The target was a histidine phosphatase family protein from Micrococcales.

Target sequence: MQPGPFDHALAPDPDALTLYLVRHGRTVFNAQRRIQGWSDSDLTDDGLAGVRATARNLEPLELHAAYTSPSERTLTTSAEILAYHPGLEPEARDGLREFNFGVYEERPESELVDHVDWMVLFREVLEGTYPGFPGGESAQVYLERVQAVFADIETRHRPGENVLVVSHGMTLMVYLAMSGIVSGQALANASVTVVHVRDGRRTAAVVGHDPSGTAPREGRLQQAEATAIEAEVEQGD

Starting minibinder sequence: MSNKLIIKKVEIDKEKKILTVYYTVDGDEKRVRWSPGNVEILGDEIKDNPDGTRSIMAEDNGYIIFVIYKKSGEGNIYVF

Predicted structure:
């Protein structure tokens, strides 16, 4: 099977550590809008197709290491990607797991929104002060493990290395925020974010690039830009 | 260390349903803007929090936009 066309947005930087951050493929709970932290569900058929499109776009890359959250949805996503990189096995890291929502796991997202002031919740989680839902984890423990796992990954690798990291939407967004990287959109399932790490600084070549399952991504974005501005992040000076 | 992000201005056009945030990263000027007609502000436009930070939460097509920053502008932008 031929790999998909190389997307120059995914080019590595030989003078930097390049992280390829992948959000797992779309799952049944994603499609149902159910809370999915430490609970799990299967990839949907279109979710698997999206992951396979991403895997083809990453196939031309030389990957030197791979890390994954231990959740089944991330293990499946990493296995599909690494099918094109024989001899490379992912290292499962608990620090890459999604936030644990405790008793809200598997419940409709609408139940949480009905009972929680989102602004207070997001502020307290992102500041590390939210004590956690019953049966879940505190925000402090969550943020510490995310910071620690990415710090450990970054220190294990050198400039010129290309490293796959398969994780979850909130966890990847937290890492981007800690890195001063802004996304104009939520990270789509199976999307790829390319971060260059050099001398303690992090820059994104692309955020949330989705080579998957929809009509060619570039063509779709061009049409959207012609009719409306949905979200854009611009470099200015 | 992390790149420093400074929120410079938050523009809300309720009539056109547009949210625009102007910010800098290491002094480089940037902006992010969410599409006309899709943004719904959740709660007060810009909330003054007891700890002196300011925040705004909005929804765009089912995604949550959360912006929080100190009086100095130091802050973060999240989309979920």

All structures were predicted, and every statement about binding rests on computed assessments of their interfaces rather than on measurement.

The first trial combined T53N and E59K and was expected to enhance affinity. The binder's loop residue 53 exchanged a glancing contact with target Arg123 for one with Glu127, while strand residue 59 made no persistent contact in either form. The binder repositioned, bringing its Val32 against target Val182, but these contacts did not clearly explain the gain. The double variant became the parent.

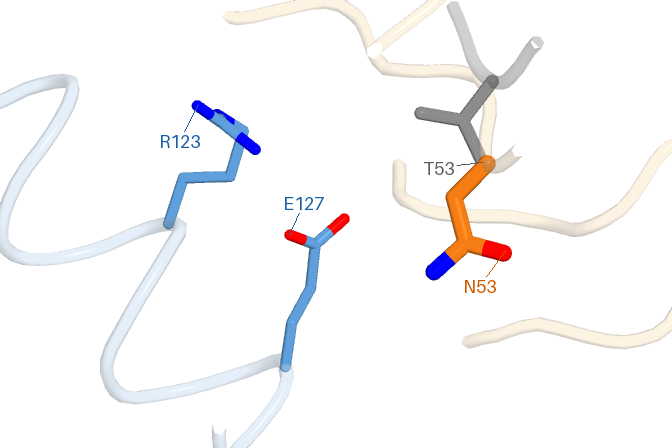
T53N near target Arg123 and Glu127, with the old side chain in gray, the new one in orange and target residues in blue. Only one of the repeated predictions is pictured each time, with dashes for its possible hydrogen bonds; the text follows the consensus of the predictions, so the two can differ.

Adding R33E and P36N was also expected to enhance affinity. The binder's Arg33, on a strand, had only grazed target Ala228; neither its replacement nor loop residue 36 engaged the target consistently. The benefit may have been indirect, since in the altered pose binder Trp34 rested against target Gly184 and binder Glu45 formed a salt bridge with target Arg123. Both substitutions were carried forward.

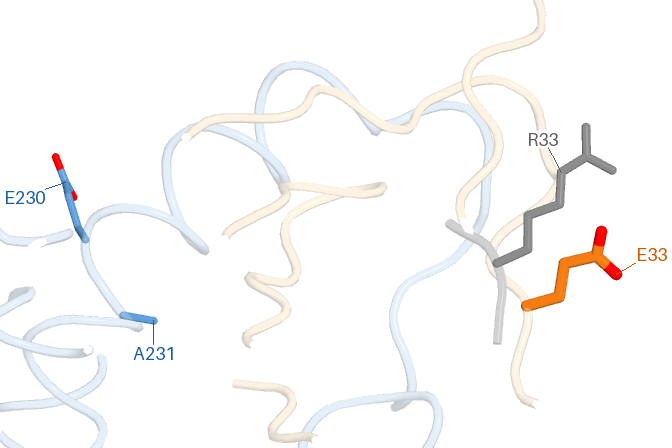
R33E with target Glu230 and Ala231.

N3K was expected to reduce affinity sharply. In the parent, loop residue Asn3 lay against target Ser179, Arg201 and Arg202 and hydrogen-bonded to the Arg202 backbone. Lysine retained only the Ser179 contact. A short, neutral amide probably suited this site better than a long cation beside arginines, and the parent was kept.

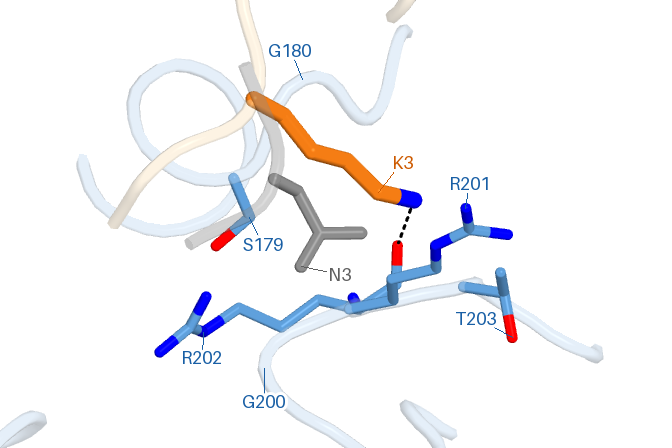
N3K with target Ser179, Arg201 and Arg202.

Reverting the first pair, through N53T and K59E, was expected to reduce affinity. Binder Thr53 only brushed target Glu127, and residue 59 again lacked a stable partner. The binder moved, gaining contact with target Arg220 but losing the bridge between its Glu45 and target Arg123. Asn53 and Lys59 were retained, their separate contributions unresolved.

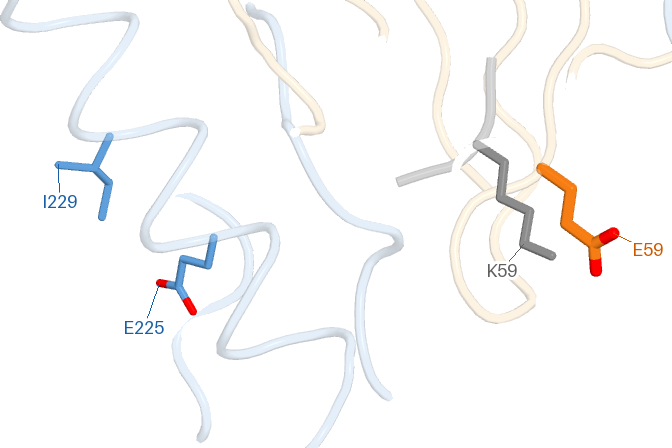
K59E with target Glu225 and Ile229.

A reduction in affinity was expected from N76L with F80L, both in the binder's C-terminal strand. Residue 76 still touched target Ala177. Phe80 had contacted target Leu126, Met170 and Met173, whereas leucine kept the methionines and met Phe122 instead of Leu126. The smaller side chain may have filled this hydrophobic patch less well, although its effect was not isolated. Neither substitution was kept.

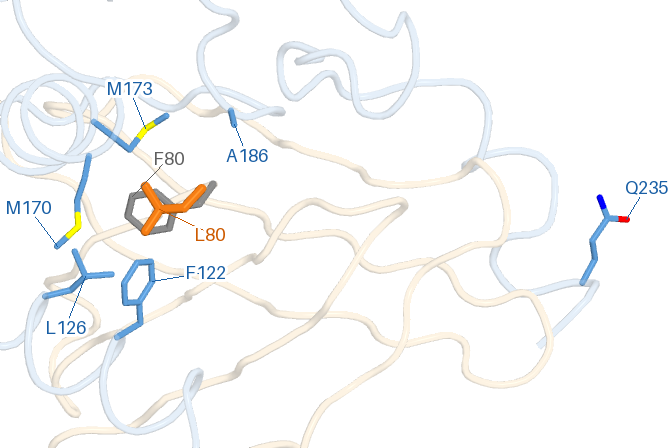
F80L with target Phe122, Leu126, Met170 and Met173.

D26W together with Y78I was expected to reduce affinity greatly, and the pair was discarded. Tryptophan in the binder's loop still touched target Arg201 but could not reproduce the aspartate's salt bridge. On the C-terminal strand, Tyr78 had spanned target Leu126, Met173, Val174 and Ala177, while isoleucine reached only Leu126 and Ala177. Lost charge pairing and reduced hydrophobic coverage could both have contributed.

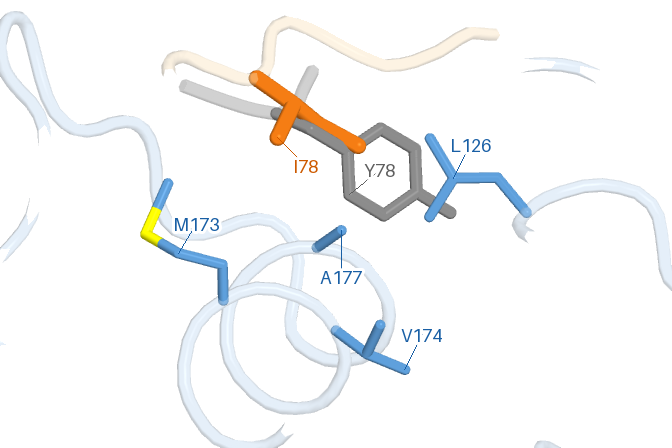
Y78I with target Leu126, Met173, Val174 and Ala177.

For L42F with Y63R, the expectation was likewise a large reduction in affinity. The binder's loop residue 42 stayed against target Met119. Its strand residue Tyr63 had lain across target Gln185 and Ala186, but arginine contacted only Ala186. A flat ring may fit this loop better than a flexible cation, though the bulkier Phe42 could also have displaced the binder. The parent was unchanged.

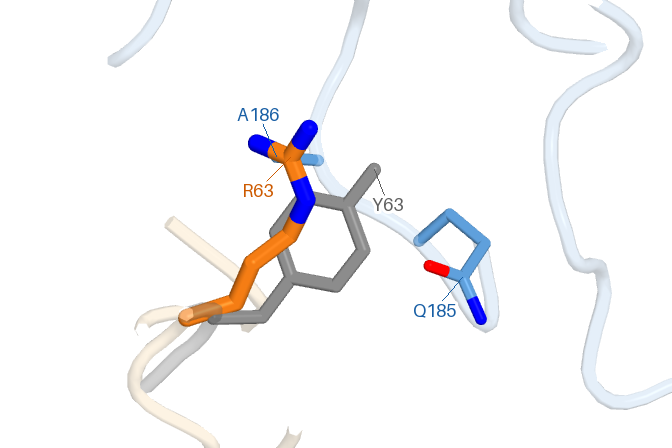
Y63R with target Gln185 and Ala186, the old binder superimposed on the new pose.

The combination of D26Y and L42G was expected to reduce affinity and was not adopted. Tyrosine, like tryptophan, touched target Arg201 without a salt bridge, and glycine gave up the contact that binder Leu42 had made with target Met119. In both trials with an aromatic residue 26, binder Asn3 also lost its hydrogen bond to target Arg202, suggesting that Asp26 helped to position this region.

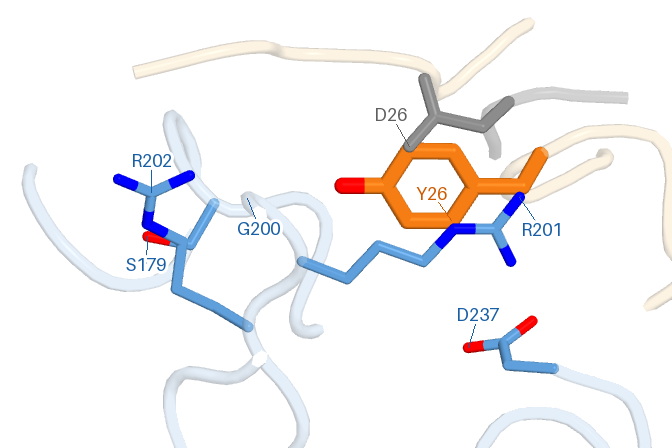
D26Y with target Gly200, Arg201 and Arg202.

L5E alone was expected to reduce affinity severely. Leu5, in the binder's first strand, had rested against target Gly180; with glutamate, no reliable binding arrangement was predicted. Glycine offers a neighbour close approach but no compensating charge, so burying a carboxylate there would probably be costly. Leucine was retained.

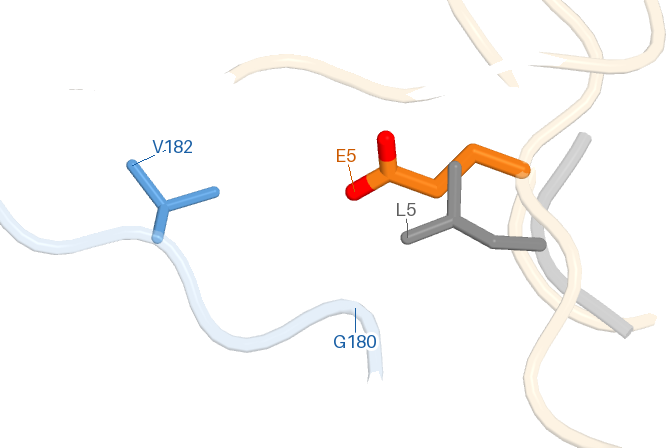
L5E with target Gly180 and Val182.

N61D was expected to leave affinity essentially unchanged. This binder loop residue moved from a marginal contact with target Glu225 to equally marginal ones with Gly219 and Arg220. The new charge formed no salt bridge, consistent with a peripheral position, and the parent stood.

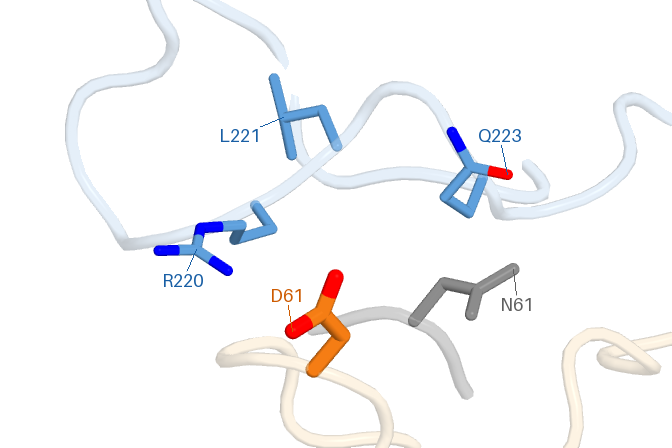
N61D with target Arg220, Leu221 and Gln223.

Introducing N76M and V79M was expected to reduce affinity markedly. Both strand positions kept their target partners, Ala177 for residue 76 and Gly184 and Gln185 for residue 79. However, the binder shifted, and its Tyr63 lost target Gln185 while its Glu45 and Ser55 lost target Arg123. The longer side chains may have been hard to accommodate against such closely approached surfaces. Both were rejected.

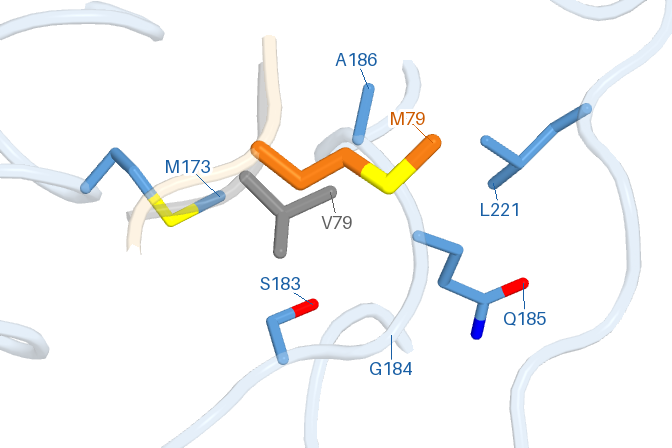
V79M with target Gly184, Gln185 and Ala186.

With L5Q, affinity was expected to be strongly reduced. Glutamine still reached target Gly180, but binder Ile68 lost target Leu126 and the Glu45 salt bridge disappeared. Because neutral glutamine and charged glutamate both fared poorly, the parent's Leu5 was kept and probably mattered for its hydrophobicity, whether at the interface or within the binder's own fold.

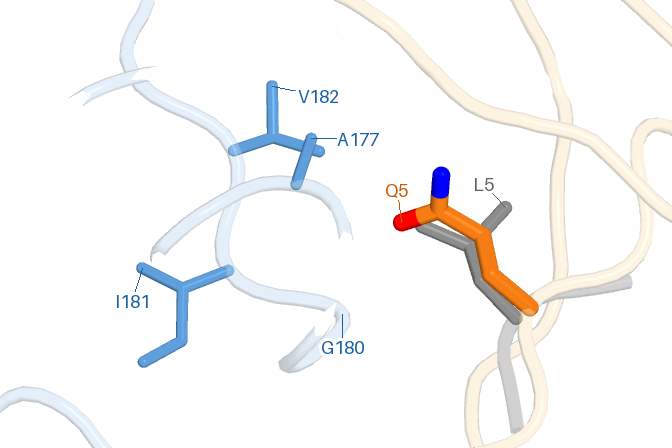
L5Q with target Ala177, Gly180 and Val182.

K47E was expected to enhance affinity. The binder's loop residue Lys47 had formed a salt bridge with target Glu127 but also pressed against the similarly charged Arg123. Glutamate made no lasting target contact. Relief of repulsion therefore appeared to outweigh the lost bridge, and this variant became the parent.

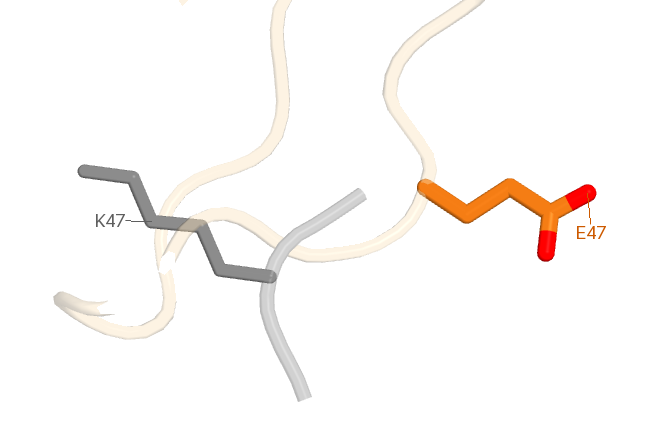
K47E, with the old binder superimposed on the new pose and no target residue close enough to draw.

I56V paired with S72D was expected to reduce affinity. Neither binder position, in a strand and a loop respectively, had a persistent target contact before or after. Elsewhere, binder Phe66 lost target Met119 and binder Ile68 lost target Arg123. An indirect effect on the sheet was plausible, and the pair was dropped.

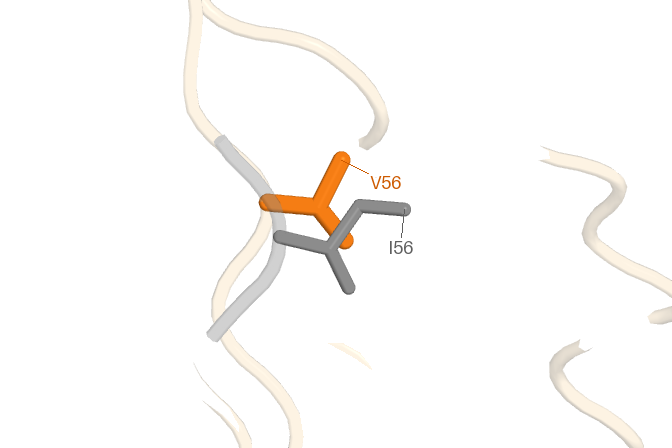
I56V, with no target residue close enough to draw.

No appreciable change in affinity was expected when S72D was instead combined with T20I, on the binder's second strand. Neither position engaged the target, and new contacts at the binder's N-terminus brought no net benefit, so the parent remained. This tolerance pointed to I56V as the likelier cause of the preceding loss, although T20I might have masked a cost of S72D.

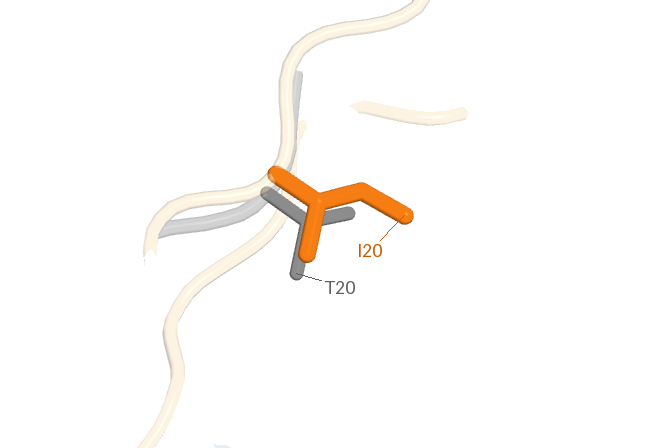
T20I, with no target residue close enough to draw.

V25L with K59Y was expected to reduce affinity and was not retained. The larger strand residue 25 made fuller contact with target Gly180, while binder Leu5 lost its own, suggesting competition for the same space. Binder Lys59 had by now formed a salt bridge with target Asp114, which tyrosine could not preserve. Either change could have accounted for the decline.

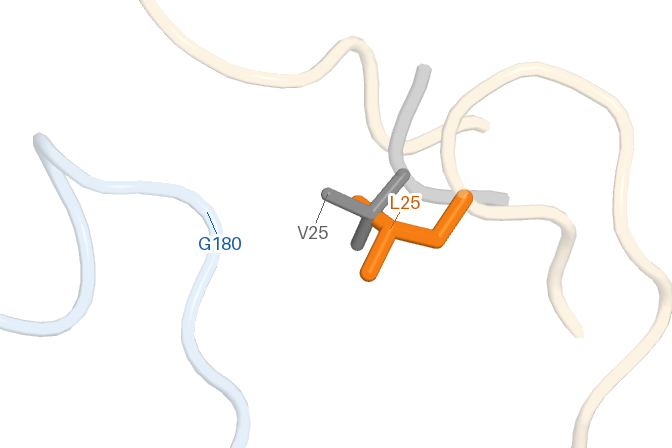
V25L with target Gly180.

The best design overall carried R33E, P36N, K47E, T53N and E59K. Its interface was predicted with confidence, and its affinity was expected to be greatly enhanced relative to the starting design.

Final sequence: MSNKLIIKKVEIDKEKKILTVYYTVDGDEKRVEWSNGNVEILGDEIEDNPDGNRSIMAKDNGYIIFVIYKKSGEGNIYVF

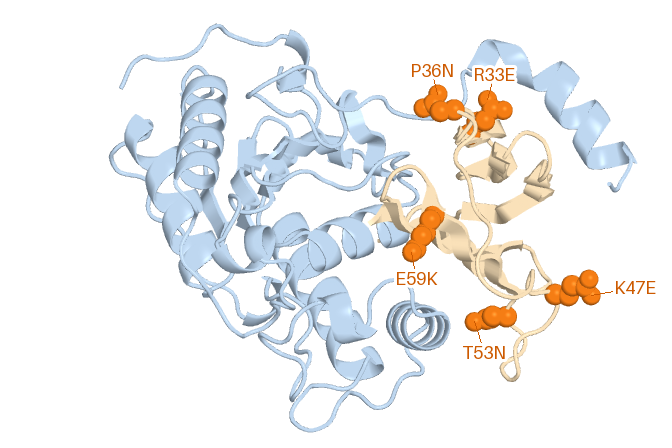
The final complex, with the target in pale blue, the binder in pale orange and side chains differing from the start as orange spheres.

Taken together, the predictions favored a binder that covered the target's hydrophobic helical surface, including Met119, Phe122, Leu126, Met170, Met173 and Ala177, with aromatic side chains at positions 66, 78 and 80, supported by Leu42, Met57 and Ile68. Along the target loop from Gly180 to Ala186, they favored hydrophobic Leu5, compact Val79 and aromatic Tyr63. At the edges, the preferred binder residues were a neutral amide at position 3 for the target's Arg202 backbone, aspartate at 26 near target Arg201, and lysine at 59 opposite target Asp114. The clearest features to avoid, each tested alone, were a polar residue at position 5 and lysine at position 3 or 47, beside target arginines. Paired substitutions argued more tentatively against shrinking residues 78 and 80 or enlarging residues 76 and 79.